# Substitutions in a nanobody against a glutaredoxin domain-containing protein

The target is a bacterial glutaredoxin domain-containing protein.

Target sequence: MTIDVYGATWCGDCRQAKNTLDKLGAAYTWHNIEEEEGAADRAVAISGQMHIPVVRYDDGSFQVEPSAVDIKNKLQELGLLAD

Starting nanobody, numbered sequentially rather than by an antibody scheme: EVQLQASGGGLVQAGGSLRLSCAASGRTSSIYAMAWFRQAPGKEREFVTAILLRTGLTSYTDSVKGRFTISRDNAKNTVYLEMNSLKPEDTAVYYCATLTLKRGLYAHHERAYDYWGQGTQVTVSS

The predicted pose of the binder on its target:
């Protein structure tokens, strides 16, 4: 089970997404689009949009600029929230 | 560093057309996207359109969709803005800008763009 987060370190929405995943105990892989070769292209390919953050879940779904509630609801849907 | 030269502005009648160009020089290999913004008198600068240089993916603000077309010539490090069916509300200084990913990827937000041209005036008369 892999969650991928594409973003940049100074990006506020990206930090919010990471903090939400951290607080909810979800494991994820961070992809810094400034540093990781090809990461920006992958984020665009996933969403078809020119925006970050992009959060991609193992079921193939994705969110662009999700709220904390959006992330929590998706983790709950996938059974990834701790009891 | 990147330098941008925008050109092609002018005075045109409503319903008319103009073509803007923006040539980039300097460290152009770092450019991920190029965009056009515009600023009308007394208003804030607003996003018009952007293009990703590698893939050609485009994005347009709603008010210009179907009337404006952005295109690229990667060999010349130049983007073009074809403006058709021009309206008086399109009157503005048009700025080109480059996004290098240093500030993230937010194509419609001016804060994501690293380098800016001086702008070219477009005036659309009734």
């Amino acid at each position: 089970m892999t969650i991928d987060v594409y973003g940049a370190t100074w990006c506020g929405d990206c930090r919010q997404a990471k903090n939400t995943l951290d607080k909810l105990g979800a494991a994820y892989t961070w992809h810094n689009i400034e540093e990781e070769e090809g990461a920006a292209d992958r984020a665009v390919a996933i969403s078809g949009q020119m925006h970050i953050p992009v959060v991609r879940y193992d079921d193939g779904s994705f969110q662009v600029e999700p709220s904390a509630v959006d992330i929590k609801n998706k983790l709950q849907e996938l059974g990834l929230l701790a009891d | 560093e990147v330098q941008l030269q925008a050109s092609g502005g002018g005075l045109v009648q409503a319903g008319g057309s103009l073509r803007l160009s923006c040539a980039a020089s300097g460290r152009t290999s770092s450019i991920y996207a190029m965009a056009w913004f515009r600023q009308a008198p007394g208003k804030e600068r607003e996003f018009v359109t952007a293009i990703l240089l590698r893939t050609g993916l485009t994005s347009y603000t709603d008010s210009v969709k179907g009337r404006f077309t952005i295109s690229r010539d990667n060999a010349k490090n130049t983007v073009y803005l074809e403006m058709n069916s021009l309206k008086p509300e399109d009157t503005a200084v048009y700025y080109c800008a480059t996004l290098t990913l240093k500030r993230g990827l937010y194509a419609h937000h001016e804060r994501a763009y690293d380098y800016w041209g001086q702008g070219t005036q477009v005036t659309v008369s009734s």

Every structure and binding outcome here is predicted from a model of the interface, not measured.

## Variant 1: L101G/A107G

In the binder's CDR3, L101 rests on target A40, while A107 touches target M50 and shares a backbone hydrogen bond with it. What happens when both become glycine?

Prediction: The variant ranks lower, and its placement is uncertain. Glycine removes both side chains and may loosen the loop. The starting design remains the parent.

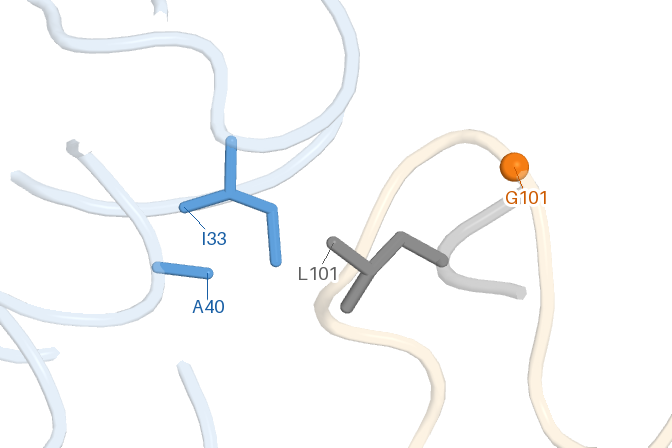
L101G overlaid on the parent's pose near target I33 and A40, with the old side chain gray, the new residue orange and the target's residues blue. Throughout, dashed lines are the polar contacts of just the one model drawn; only those that persist from model to model count as bonds in the text.

## Variant 2: S59W/L101K

Binder S59, in CDR2, lies against target M50, and binder L101 against target A40. How do a bulky tryptophan and a charged lysine fare here?

Prediction: The pair is predicted to bind more weakly. No reliable pose emerges, but tryptophan may crowd M50, or lysine may suit A40 less well than leucine does.

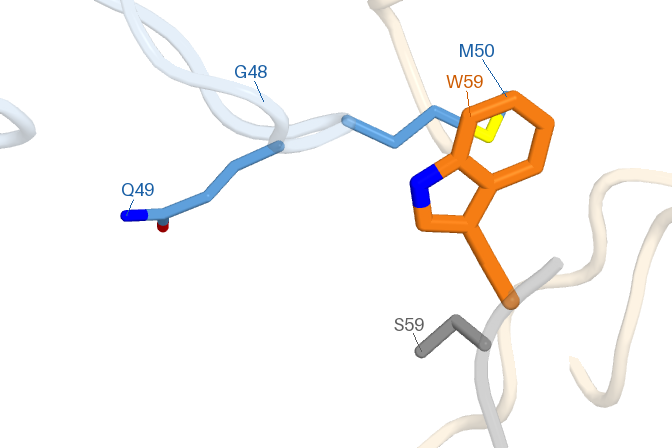
S59W beside target G48, Q49 and M50.

## Variant 3: R103Y/Y106S

In CDR3, R103 leans on target W10. Binder Y106 contacts target C11 and I52 and hydrogen-bonds to the I52 backbone. What if position 103 gains a ring while 106 loses one?

Prediction: Predicted affinity falls. The new contacts are unresolved; tyrosine may fit W10 less well than flexible arginine, or serine may be too short to reach C11.

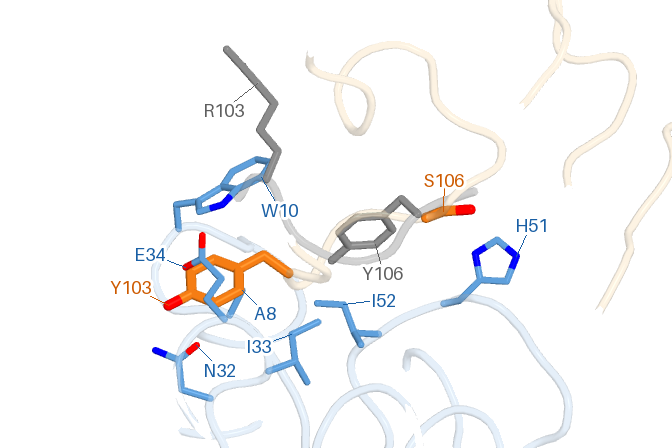
R103Y/Y106S overlaid on the parent's pose, with target residues including W10, I33, H51 and I52.

## Variant 4: R54H/G104M

R54 in CDR2 forms a salt bridge with target D41, and G104 in CDR3 grazes target A8, W10, I33 and I52. What do histidine and methionine bring?

Prediction: The change is predicted to be deleterious, with no dependable pose. Histidine, shorter and mostly neutral, probably forfeits the salt bridge, and methionine may lack room.

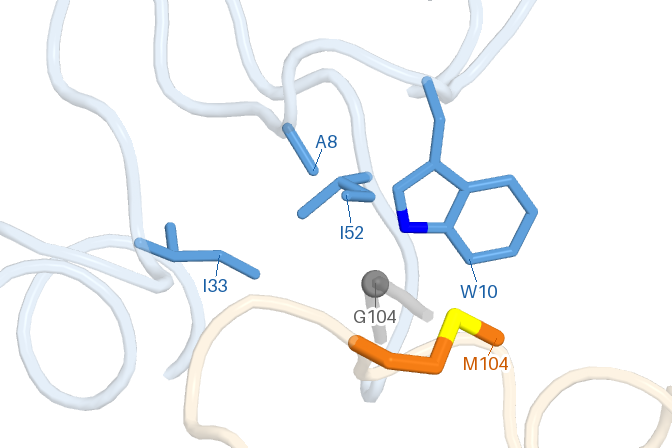
G104M overlaid on the parent's pose among target A8, W10, I33 and I52.

## Variant 5: Y32V/L52V

Y32 in CDR1 touches target A40 and hydrogen-bonds to D41, while L52 in CDR2 covers target V44 and M50. How does valine serve at both positions?

Prediction: This variant is predicted to bind worse. Its geometry is unclear, though the shorter side chains may leave the target's helix less well covered.

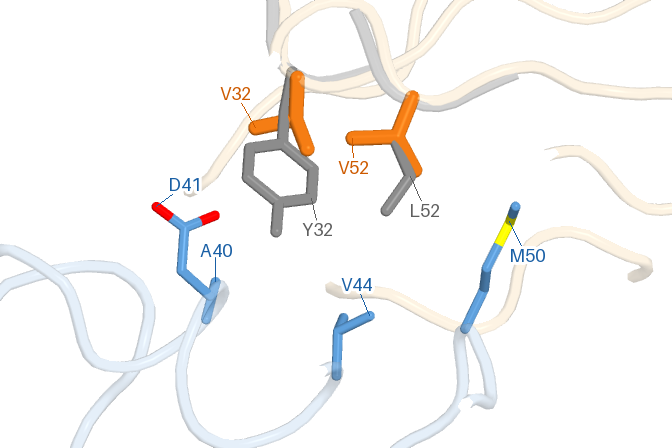
Y32V/L52V overlaid on the parent's pose with target A40, D41, V44 and M50.

## Variant 6: L57V/L99T

L57 in CDR2 sits against target M50, whereas L99 in CDR3 has no consistent target contact. What follows from shortening both leucines?

Prediction: Predicted affinity rises sharply, and this variant becomes the parent. V57 touches target Q49 and M50, while T99 still has no steady partner. Elsewhere, binder A50 meets target M50, binder S59 hydrogen-bonds to target H51, and binder K102 reaches target A40. Binder Y32 and L101 lose their packing against A40, and Y32 loses its bond to target D41. The loops may have settled into a better fit, but neither substitution can be credited alone.

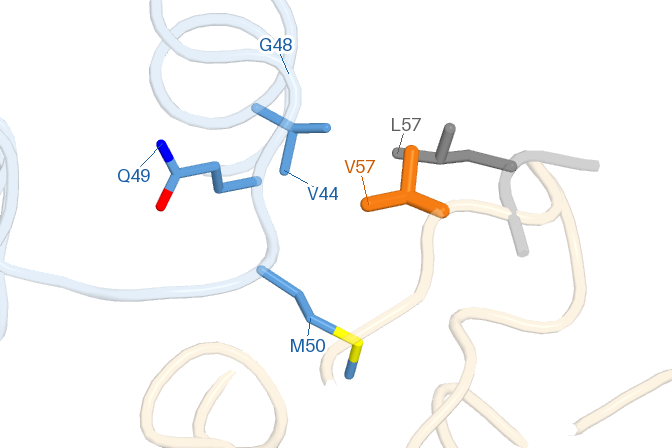
L57V beside target V44, G48, Q49 and M50.

## Variant 7: L52S/R54K

Binder L52 contacts target V44 and M50, and binder R54 pairs with target D41. What if the first turns polar while the second keeps its charge?

Prediction: The variant ranks far lower and cannot be placed reliably. Serine likely gives up hydrophobic contact, and lysine may not reproduce arginine's reach and hydrogen-bond geometry.

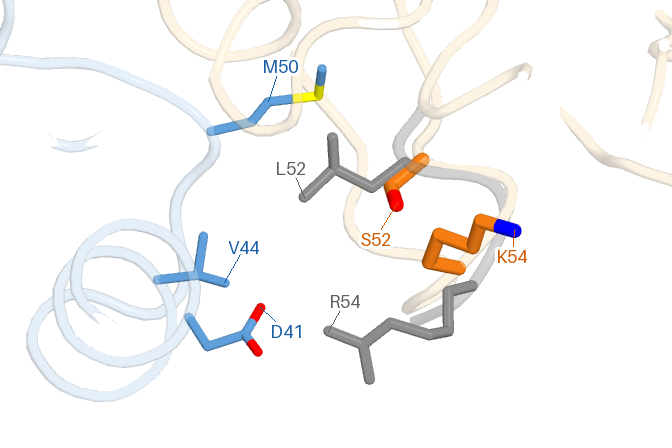
L52S/R54K overlaid on the parent's pose with target D41, V44 and M50.

## Variant 8: H108R/A112S

In CDR3, H108 touches and hydrogen-bonds to target H51, while A112 makes no lasting target contact. How do arginine and serine compare?

Prediction: The variant is predicted to bind more tightly and becomes the parent. R108 keeps both interactions with H51 and adds a salt bridge to target E65; S112 gains no steady contact. The new charge pair is the likelier cause, although the substitutions are not separated.

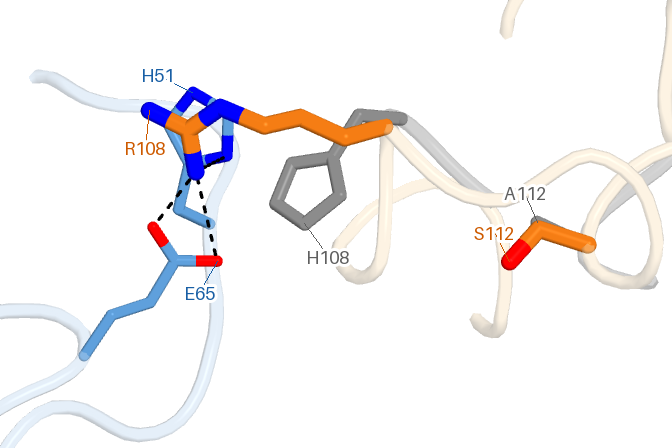
H108R/A112S with target H51 and E65.

## Variant 9: A107G/R108H

Binder A107 rests on target M50, and binder R108 engages target H51 and E65. What happens with glycine at 107 and histidine back at 108?

Prediction: Predicted affinity falls. G107 has no stable target contact, and H108 only brushes H51 and E65. This fits a useful salt bridge at 108, though losing alanine's methyl group may also matter.

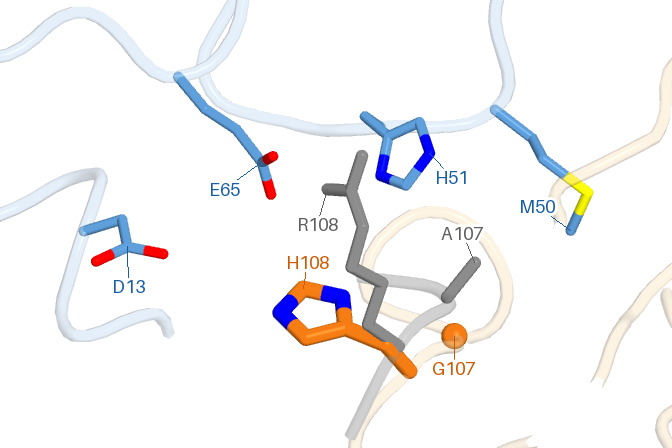
A107G/R108H with target D13, M50, H51 and E65.

## Variant 10: Y32R/R54N

Binder Y32 now only skims target A40, while binder R54 still pairs with target D41. What comes of moving the positive charge from 54 to 32?

Prediction: The pair is predicted to be strongly deleterious, leaving the pose in doubt. Neutral asparagine cannot form the salt bridge, and R32 apparently does not compensate.

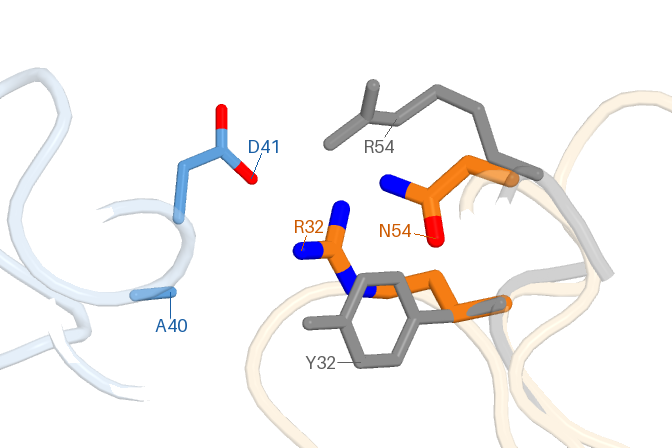
Y32R/R54N overlaid on the parent's pose with target A40 and D41.

## Variant 11: S59P/L105M

Binder S59 touches target M50 and H51 and hydrogen-bonds to the latter. L105 in CDR3 nestles among target I33, A40, V44 and M50, with backbone hydrogen bonds to H51 and I52. How do proline and methionine fare?

Prediction: The variant is predicted to bind far worse, and its contacts are uncertain. Proline removes the hydroxyl and may strain the backbone, while methionine may fit less snugly than branched leucine.

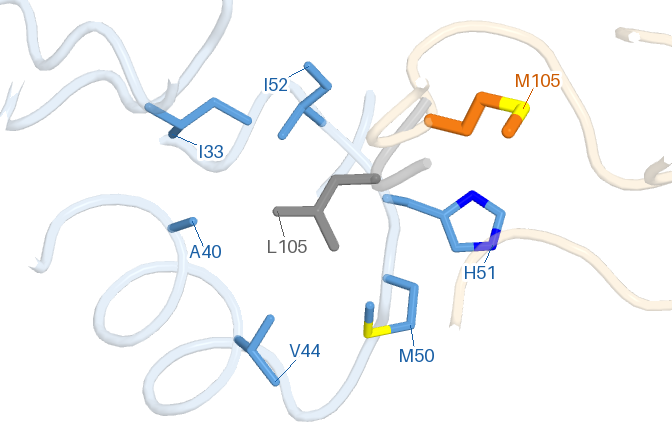
L105M among target I33, A40, V44, M50, H51 and I52.

## Variant 12: S59A/L105F

Binder S59 bonds to target H51, and binder L105 fills the patch around target V44 and M50. What about alanine and phenylalanine instead?

Prediction: Predicted affinity falls steeply, with no trustworthy pose. Alanine cannot make serine's side-chain hydrogen bond, and the rigid ring may be too large for leucine's place.

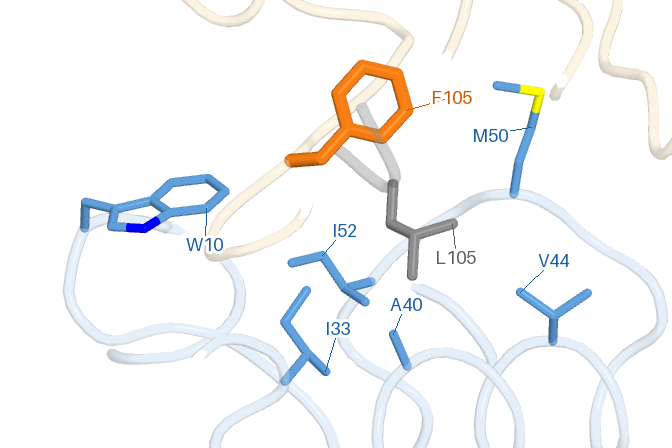
L105F overlaid on the parent's pose among target W10, I33, A40, V44, M50 and I52.

## Variant 13: A50T/S59A

In CDR2, A50 and S59 both touch target M50, and S59 also bonds to target H51. What if position 50 gains a hydroxyl as 59 loses one?

Prediction: This variant ranks much lower, and its arrangement is unresolved. Since binder L105 is intact, suspicion of S59A grows, but threonine could also crowd M50.

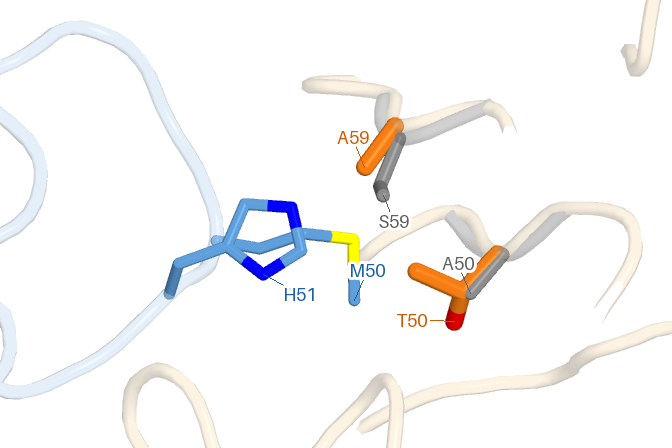
A50T/S59A overlaid on the parent's pose with target M50 and H51.

## Variant 14: L105G/Y106F

Binder L105 contacts target I33, A40, V44 and M50. Its neighbor Y106 now lies against target W10, C11, D13 and I52, hydrogen-bonding to D13. What is the effect of removing leucine's side chain and tyrosine's hydroxyl?

Prediction: The variant is predicted to bind much more weakly. No clear pose emerges. An emptied hydrophobic patch is a plausible cause, while the hydroxyl's share is unknown.

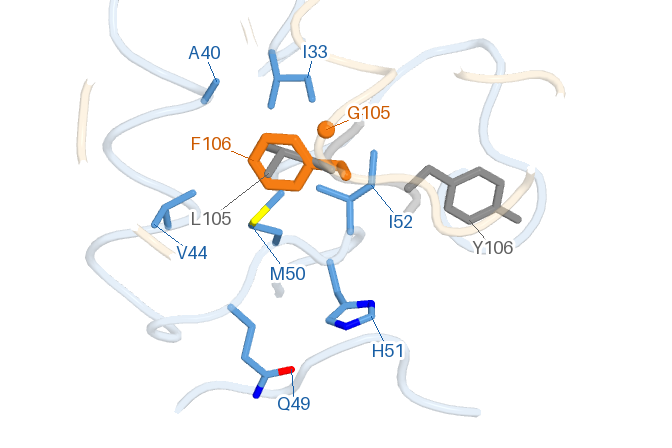
L105G/Y106F with target residues including I33, A40, V44, M50 and I52.

## Variant 15: L53W/Y106Q

L53 in CDR2 has no regular target partner, whereas binder Y106 touches target W10, C11, D13 and I52 and bonds to D13. How do tryptophan and glutamine perform?

Prediction: The variant is predicted to bind far better and becomes the parent. Q106 keeps only the contacts with W10 and C11, and W53 makes no steady target contact. Binder S59 stops packing against target H51, as does binder L105 against target I33. These contacts do not explain the gain, and either substitution could be responsible.

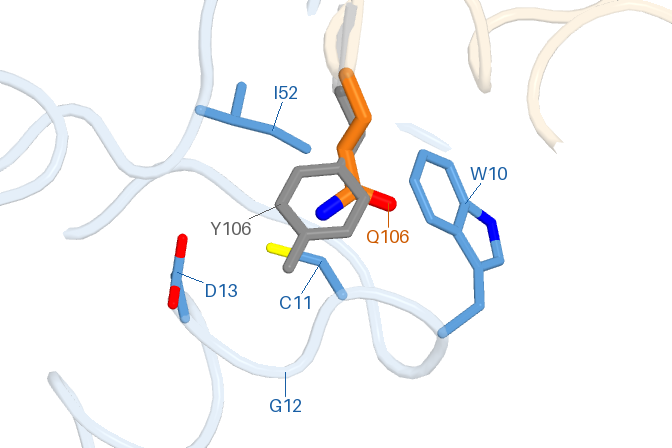
Y106Q beside target W10, C11, G12, D13 and I52.

## Variant 16: R54L/S59F

Binder R54 bridges to target D41, while binder S59 touches target M50 and bonds to H51. What happens when both become hydrophobic?

Prediction: Predicted affinity falls markedly, and the placement is unreliable. Neither new side chain can make the old polar interaction, which probably contributes.

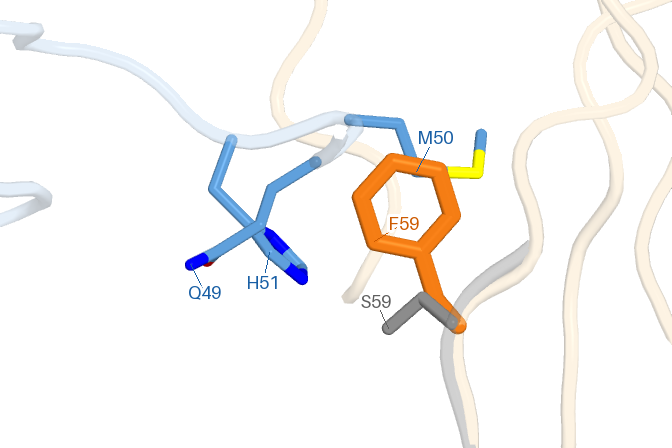
S59F overlaid on the parent's pose with target Q49, M50 and H51.

## What the predictions favor

The best design is variant 15, which carries L53W/L57V/L99T/Y106Q/H108R/A112S. It ranks far higher than the start, and its interface is modeled with confidence.

Final sequence: EVQLQASGGGLVQAGGSLRLSCAASGRTSSIYAMAWFRQAPGKEREFVTAILWRTGVTSYTDSVKGRFTISRDNAKNTVYLEMNSLKPEDTAVYYCATTTLKRGLQARHERSYDYWGQGTQVTVSS

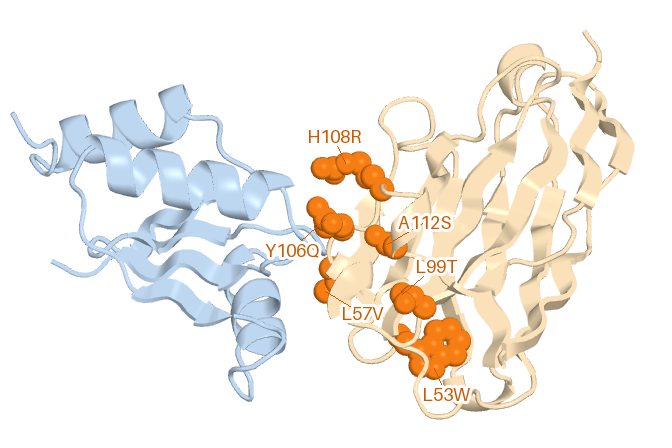
The final complex, with the target pale blue, the binder pale orange and side chains that differ from the start as orange spheres.

The predictions favor a hydrophobic center around target V44 and M50, covered by binder leucines at 52 and 105, valine at 57 and small alanines at 50 and 107. L105 also shares a backbone hydrogen bond with target I52. Alongside, binder K102 contacts target I33 and A40, binder R103 lies on target W10, and binder Q106 meets W10 and C11 without needing an aromatic ring.

Around this center, they favor matched polar partners: arginine at 54 for target D41, serine at 59 for target H51, and arginine at 108 for target H51 and E65. Binder W53, T99 and S112 arrive in beneficial pairs but lack steady target contacts, so their own value is unknown.

The predictions disfavor replacing binder R54, S59 or L105, shrinking L52, and putting glycine at contacting CDR3 positions. Because every variant changes two residues, each of these preferences is an inference from pairs.